# Mutating a nanobody against a Thermobifida carrier domain-containing protein

Target, the Thermobifida carrier domain-containing protein: MALMNQIETLSAEILPLVAEKCEVPDEVALDTAFDSLDLDSLALVELSVQLTKKFGVEVTDDELFTAGSVARVAELLATKGAHS

Starting nanobody (both chains numbered sequentially): EVQLLESGGGLVQAGDSLRLSCAASGRTSSIGTMGWFRQAPGKEREFVAAIFWSDGSTYYADSVKGRFTISRDNAKNTVYLQMNSLKPEDTAIYYCAAVRYDLPLLIGHEDVYNYWGQGTQVTVSS

Co-folded model of the target and the binder:
Amino acid sequence: MALMNQIETLSAEILPLVAEKCEVPDEVALDTAFDSLDLDSLALVELSVQLTKKFGVEVTDDELFTAGSVARVAELLATKGAHS
Amino acid sequence: EVQLLESGGGLVQAGDSLRLSCAASGRTSSIGTMGWFRQAPGKEREFVAAIFWSDGSTYYADSVKGRFTISRDNAKNTVYLQMNSLKPEDTAIYYCAAVRYDLPLLIGHEDVYNYWGQGTQVTVSS
Repeated sequence: MALMNQIETLSAEILPLVAEKCEVPDEVALDTAFDSLDLDSLALVELSVQLTKKFGVEVTDDELFTAGSVARVAELLATKGAHS
Repeated sequence: EVQLLESGGGLVQAGDSLRLSCAASGRTSSIGTMGWFRQAPGKEREFVAAIFWSDGSTYYADSVKGRFTISRDNAKNTVYLQMNSLKPEDTAIYYCAAVRYDLPLLIGHEDVYNYWGQGTQVTVSS
């Protein structure tokens, strides 16, 4: 399986979790900056717990803040060995 | 769809400089990252350099740091690879590659790149 396919598959699983924390969920795309979505620190902590549980790899709120988009979170998960 | 066309390859002597160009055409608004890979005879293709289209951040393989510089011309949808202090080990076919996303952790992995040029030969004689 090509690495880009893995990134896209993980992104599809992450996207709805990010969108449910947003005021305007329809504006969330794979490359949308989290800064533009006004995700606060509580939202990132909640998301980190959800992703850690869903994928079985540790993801911190600081790592989510640094990554800054769904595609980059998927990239991060792939480097940690996450599998959808 | 995006088409990539490399130019600037050739035969040079060790210590010389050479500048490669890669022009993108077609649906260029879907490009987030452009970069260069190279393949020497009998070896696997390896990452050389890449540049993010959004903020101009650059990334280099350790083997070329300090000698090669990647740059871009946004108006022409073109990236350049300035290759200085060339060594015989730099002899390879150089491929331009592109992808929609800026993926800093996986930027050196050829499998994340969607678009590829046909390559340009660089030969460095000793």

All structures and binding outcomes here were predicted by computation, and none was measured.

## Step 1

The mutations p.Asp102Ile/p.Leu103Arg altered the nanobody's CDR3 loop, where Asp102 made a backbone hydrogen bond to target Arg72 and Leu103 lay against target Glu75. In silico, affinity declined sharply relative to the baseline, the best design so far. No reliable pose emerged, and either mutation could have been responsible.

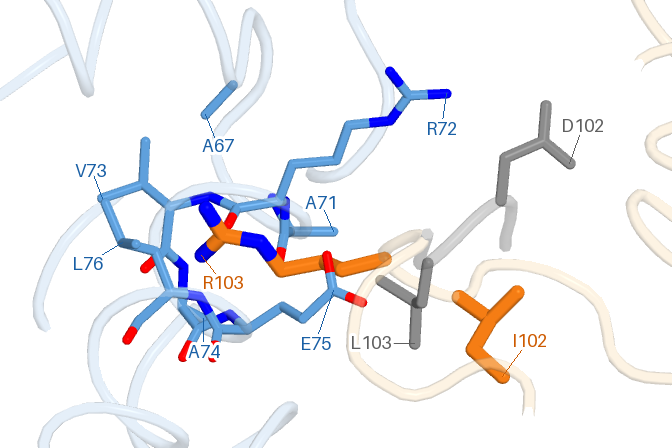
The p.Asp102Ile/p.Leu103Arg variant overlaid on the baseline pose near target Arg72 and Glu75, with old side chains gray, new ones orange and target residues blue. The close-ups each come from a single predicted structure, whose polar contacts are dashed; the text goes by what most predictions agree on, which may be fewer bonds.

## Step 2

In p.Phe52Leu/p.Leu103Lys, Leu103 changed alongside CDR2's Phe52, which grazed target Arg72. Swapped into the baseline, the pair severely impaired predicted binding. The complex was again uncertain, suggesting that position 103 might disfavor positive charge despite the acidic target Glu75 nearby.

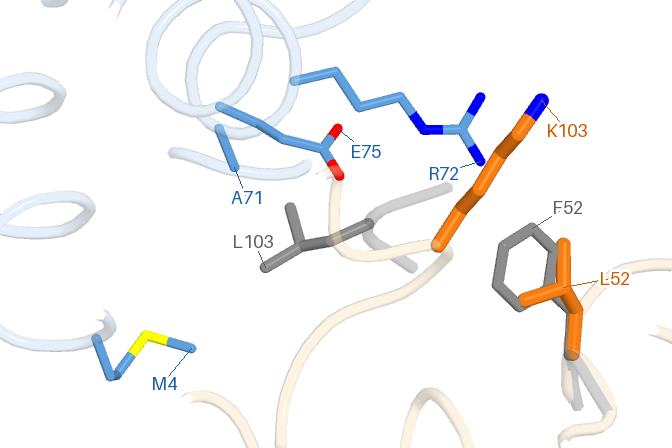
The p.Phe52Leu/p.Leu103Lys variant overlaid on the baseline pose near target Arg72 and Glu75.

## Step 3

The pair p.Val99Leu/p.Pro104Tyr enlarged two CDR3 residues: Val99, which brushed target Met4, and Pro104, which rested on target Arg72. The predicted effect was favorable, and both mutations entered the baseline. Leu99 now packed against Met4, while Tyr104 covered target Ala67, Arg72 and Glu75 and made a backbone hydrogen bond to Glu75. The larger side chains probably buried more surface, although their contributions could not be separated.

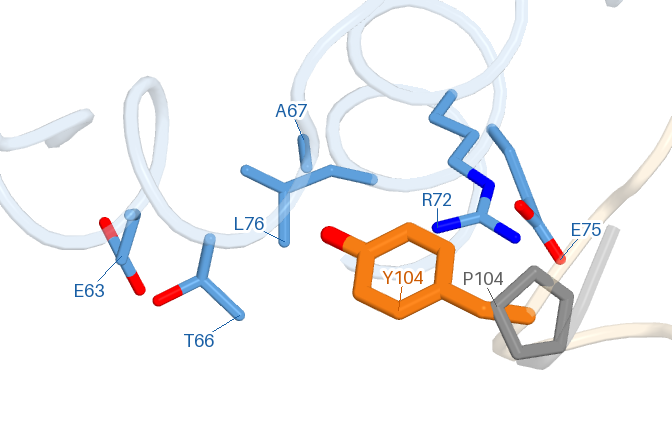
The p.Pro104Tyr mutation beside target Ala67, Arg72 and Glu75.

## Step 4

Next, p.Tyr104Asn/p.Asp111Ile replaced that tyrosine and CDR3's Asp111, which touched target Leu3. The binding outlook was likely to be strongly negative, and the baseline stood. No dependable pose was found. Asparagine might have been too small to cover the tyrosine's patch, but its effect was not isolated.

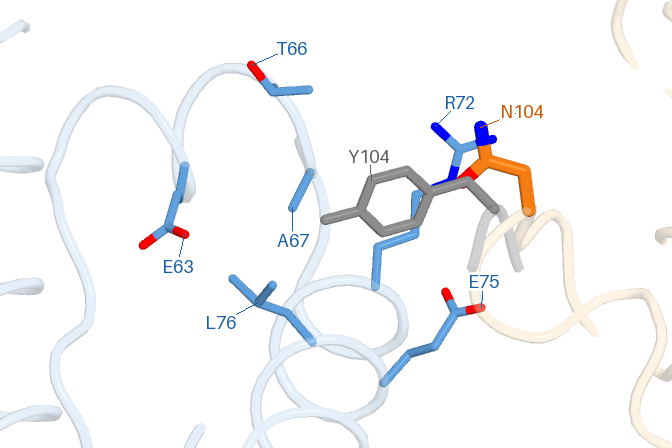
The p.Tyr104Asn mutation overlaid on the baseline pose near target Ala67, Arg72 and Glu75.

## Step 5

The mutations p.Tyr101Ile/p.Asp111Glu lengthened the acid beside target Leu3 and replaced CDR3's Tyr101, which spanned target Met4, Glu8, Leu30 and Ala71. Carrying them, the binder formed a predicted interaction that roughly matched the baseline's, and neither was kept. Ile101 retained only Met4 and Ala71, while Glu111 still touched Leu3. A new contact between binder Leu103 and target Ile7 may have offset the losses.

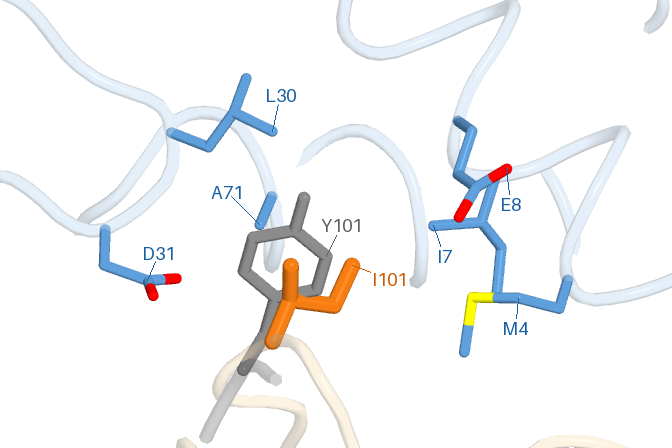
The p.Tyr101Ile mutation among target Met4, Glu8, Leu30 and Ala71.

## Step 6

In p.Tyr104Phe/p.Leu106Val, Tyr104, over target Ala67, Arg72 and Glu75, lost its hydroxyl. CDR3's Leu106, which touched target Leu3, Glu75 and Thr79 and made a backbone hydrogen bond to Glu75, was shortened. Computed affinity fell far below the baseline. With no trustworthy pose, the missing hydroxyl and the shorter reach both remained possible causes.

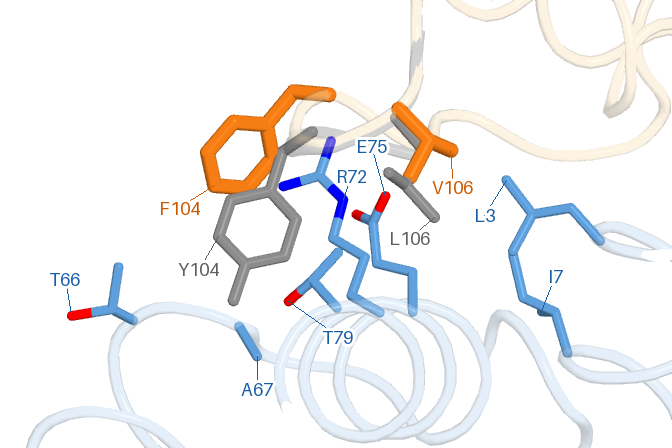
The p.Tyr104Phe/p.Leu106Val mutations with target Leu3, Arg72, Glu75 and Thr79.

## Step 7

The single mutation p.Leu106Tyr put an aromatic ring at the same contact with target Leu3, Glu75 and Thr79. Swapped into the baseline, it left predicted binding essentially unaltered and was not retained. Tyr106 preserved the leucine's contacts, reached target Ile7 and hydrogen-bonded to the Thr79 backbone, but binder Asp111 lost touch with Leu3. The site apparently accepted extra bulk without rewarding it.

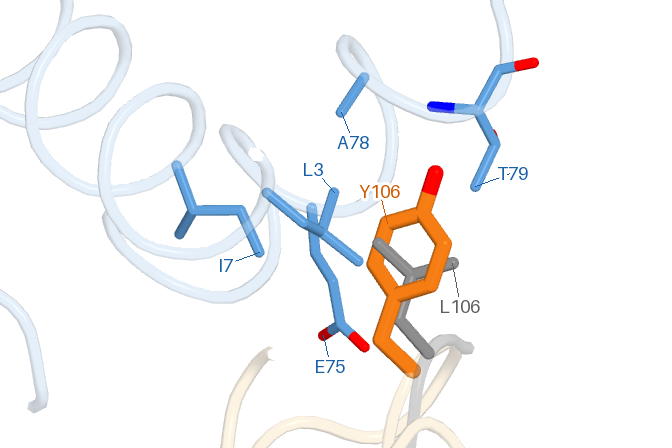
The p.Leu106Tyr mutation beside target Leu3, Ile7, Glu75 and Thr79.

## Step 8

The mutation p.Leu99Phe enlarged the leucine lying against target Met4. Its modelled effect was unfavorable, so leucine stayed. Phe99 still met Met4, and binder Leu103 gained contact with target Arg72. However, binder Arg100 lost a salt bridge to target Glu8, and binder Tyr104 left target Ala67. The rigid ring may have displaced the surrounding loop.

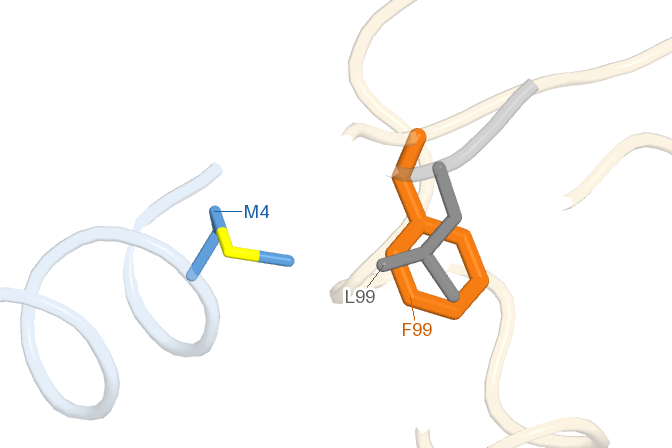
The p.Leu99Phe mutation beside target Met4.

## Step 9

The pair p.Asp102Glu/p.Asn114Gln added one methylene to each of two CDR3 residues. Asp102 had a backbone hydrogen bond to target Arg72, and Asn114 skimmed target Met4 and Glu8. The binding outlook was likely positive, and both were adopted. Glu102 kept the bond, and Gln114 settled against Met4, plausibly through its longer reach. The salt bridge from binder Arg100 to Glu8 disappeared here too, so it seemed dispensable.

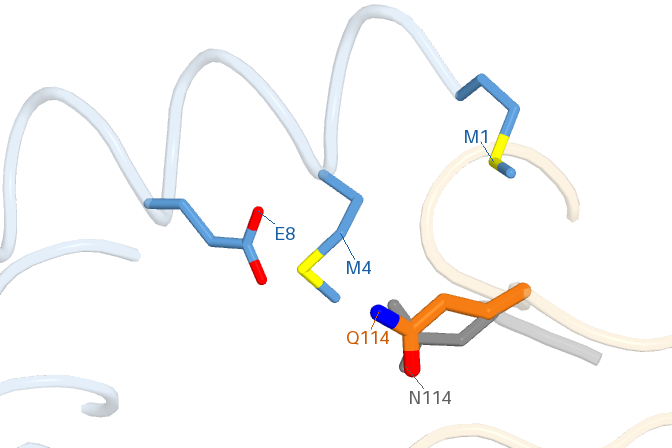
The p.Asn114Gln mutation near target Met4 and Glu8.

## Step 10

In p.Tyr101Gln/p.Gln114Leu, both residues bordered target Met4. Tyr101 also touched target Leu30 and Ala71 and hydrogen-bonded to Glu8. Carrying the pair, the binder was predicted to interact far more weakly than the baseline. It could not be placed with confidence. A polar amide may have suited the largely nonpolar patch under position 101 poorly, though Leu114 could also have contributed.

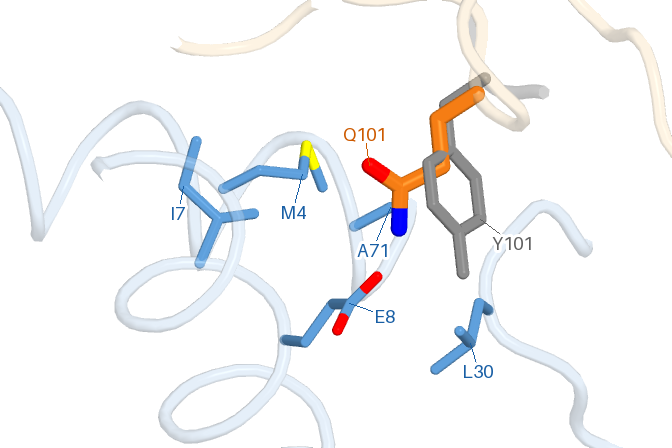
The p.Tyr101Gln mutation among target Met4, Glu8, Leu30 and Ala71.

## Step 11

The mutations p.Phe52Trp/p.Tyr101Met enlarged the CDR2 ring at the edge of target Arg72 and replaced the same tyrosine with a flexible, nonpolar chain. In silico, affinity improved, and this variant became the baseline. Met101 gave up the hydrogen bond but contacted target Met4, Ile7, Glu8, Leu30 and Ala71, while Trp52 only grazed Arg72. Binder Glu102 gained packing and a backbone hydrogen bond with target Asp31, despite their like charges. Methionine may have molded itself better to the patch, but neither mutation was tested alone.

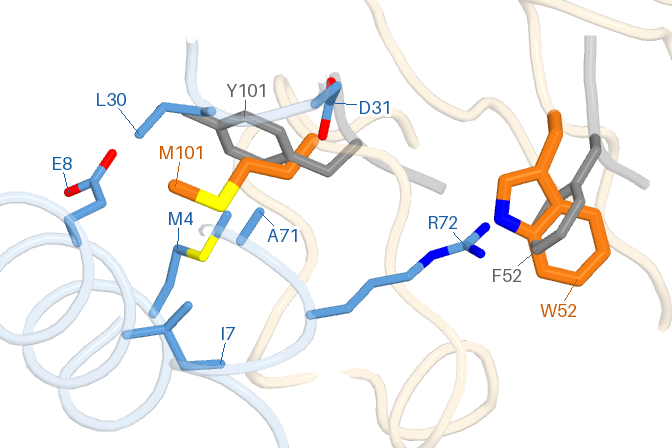
The p.Phe52Trp/p.Tyr101Met mutations with target Met4, Ile7, Leu30, Ala71 and Arg72.

## Step 12

The mutation p.Leu103Val shortened a side chain that now rested on target Ala71 and Glu75. Swapped into the baseline, it greatly impaired predicted binding. Val103 retained only Glu75, and binder Met101 lost target Glu8, Leu30 and Ala71. Leucine's length and shape therefore seemed to support its neighbor's packing as well as its own.

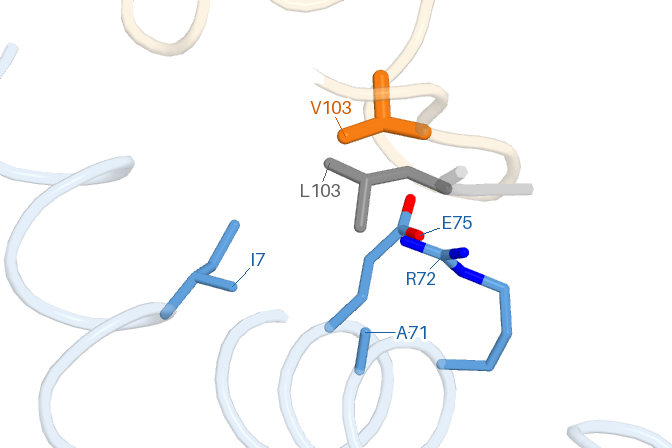
The p.Leu103Val mutation near target Ala71 and Glu75.

## Step 13

The pair p.Leu103Arg/p.Ile107Asn replaced that leucine and CDR3's Ile107, which lightly touched target Glu75. The predicted effect was highly unfavorable, and no credible pose emerged. Although Asn107 confounded the result, it fitted the inference that position 103 needed a nonpolar side chain of leucine's reach.

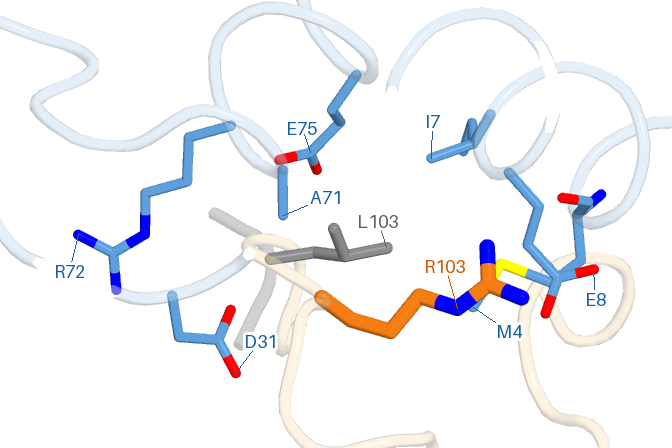
The p.Leu103Arg mutation overlaid on the baseline pose near target Ala71, Arg72 and Glu75.

## Step 14

In p.Leu99Tyr/p.Leu105Val, Leu99 had by then no consistent target contact. CDR3's Leu105 lay across target Glu75, Leu76 and Thr79, with a backbone hydrogen bond to Glu75. The binding outlook was likely to be markedly negative, and both leucines stayed. The pose was unresolved, so crowding at 99 and lost reach at 105 were only conjectures.

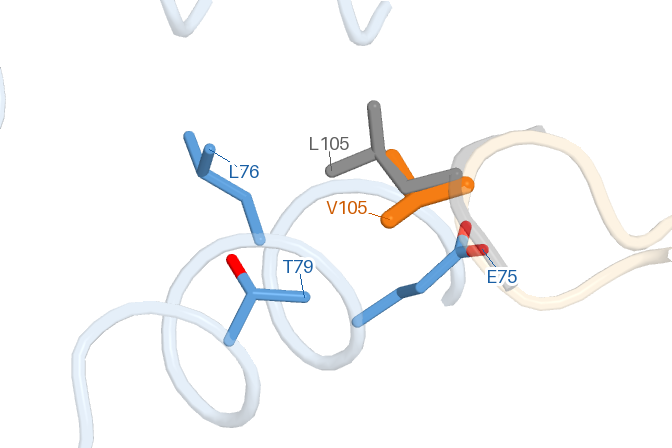
The p.Leu105Val mutation overlaid on the baseline pose near target Glu75, Leu76 and Thr79.

## Step 15

The mutation p.Ser57Ile changed a CDR2 serine that had no persistent contact with the target. Carrying it, the binder formed a stronger predicted interaction than the baseline, and it was kept. Ile57 made no lasting contact either, so the contacts did not explain the gain.

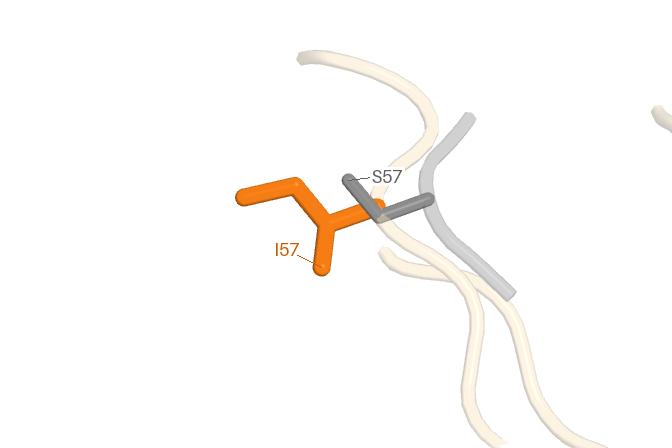
The p.Ser57Ile mutation, with no target residue close enough to be drawn.

## Step 16

The mutation p.Leu105Tyr enlarged the residue covering target Glu75, Leu76 and Thr79. Computed affinity declined relative to the baseline, which was retained. Tyr105 kept Glu75 and Leu76 but left Thr79, reaching target Ala67 and Arg72 and hydrogen-bonding to the Ala67 backbone. Binder Tyr104 lost its packing on Ala67 and Glu75, suggesting that the two rings competed for one surface.

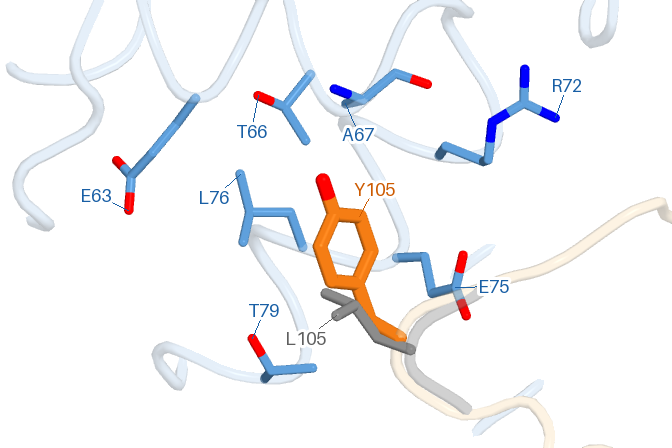
The p.Leu105Tyr mutation among target Ala67, Arg72, Glu75, Leu76 and Thr79.

## Step 17

The pair p.Tyr104Asp/p.Leu105His put polar residues in place of two that together covered target Ala67, Arg72, Glu75, Leu76 and Thr79. Swapped into the baseline, it impaired predicted binding and was dropped. Both backbone hydrogen bonds to Glu75 survived, but Asp104 lost all packing and His105 lay against Glu75 alone. Those bonds apparently could not compensate for the lost side-chain coverage.

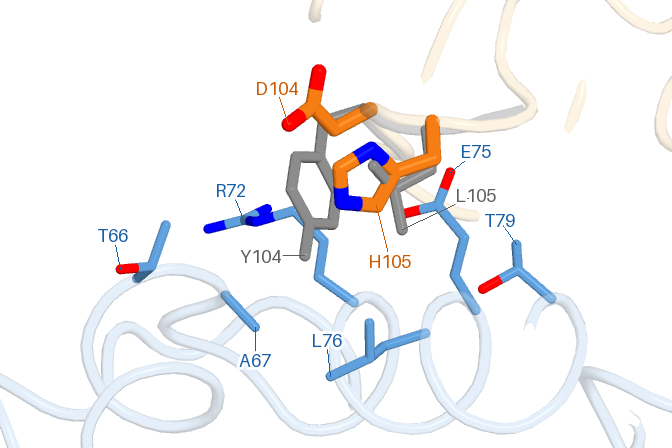
The p.Tyr104Asp/p.Leu105His mutations near target Ala67, Arg72, Glu75, Leu76 and Thr79.

## What the predictions favored

The best design, from step 15, carried p.Phe52Trp/p.Ser57Ile/p.Val99Leu/p.Tyr101Met/p.Asp102Glu/p.Pro104Tyr/p.Asn114Gln. It had a confidently modelled interface and was predicted to bind far better than the starting nanobody.

Final sequence: EVQLLESGGGLVQAGDSLRLSCAASGRTSSIGTMGWFRQAPGKEREFVAAIWWSDGITYYADSVKGRFTISRDNAKNTVYLQMNSLKPEDTAIYYCAALRMELYLLIGHEDVYQYWGQGTQVTVSS

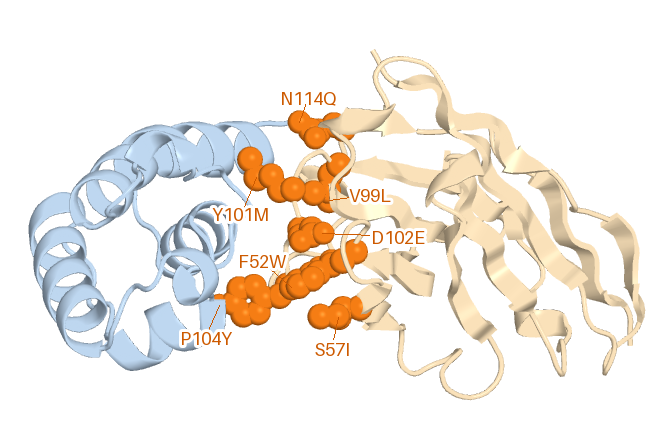
The final complex, with the target pale blue, the binder pale orange and side chains that differ from the start as orange spheres.

The predictions favored a largely hydrophobic CDR3 laid across the target's helices. Binder positions 101 to 106 carried the interface. Flexible Met101 covered target Met4, Ile7, Glu8, Leu30 and Ala71, and Glu102 made backbone hydrogen bonds to target Asp31 and Arg72. Leu103 rested on target Ala71 and Glu75, and Tyr104 spread over Ala67, Arg72 and Glu75. Leu105 reached target Leu76 and Thr79, while leucine or tyrosine at 106 bridged Leu3 and Thr79. Positions 104 to 106 each made a backbone hydrogen bond to target Glu75.

At the rim of the final model, binder Leu99 and Gln114 met target Met4, with Gln114 also hydrogen-bonding to Glu8. Binder Asp111 and Val112 touched target Leu3, and Trp52 rested on target Arg72.

The clearest changes to avoid, each unfavorable on its own in the predictions, were valine at binder position 103, phenylalanine at 99 and tyrosine at 105. Paired mutations also cautioned, less conclusively, against glutamine at 101, positive charge at 103, replacing Tyr104, histidine at 105, and valine at 105 or 106.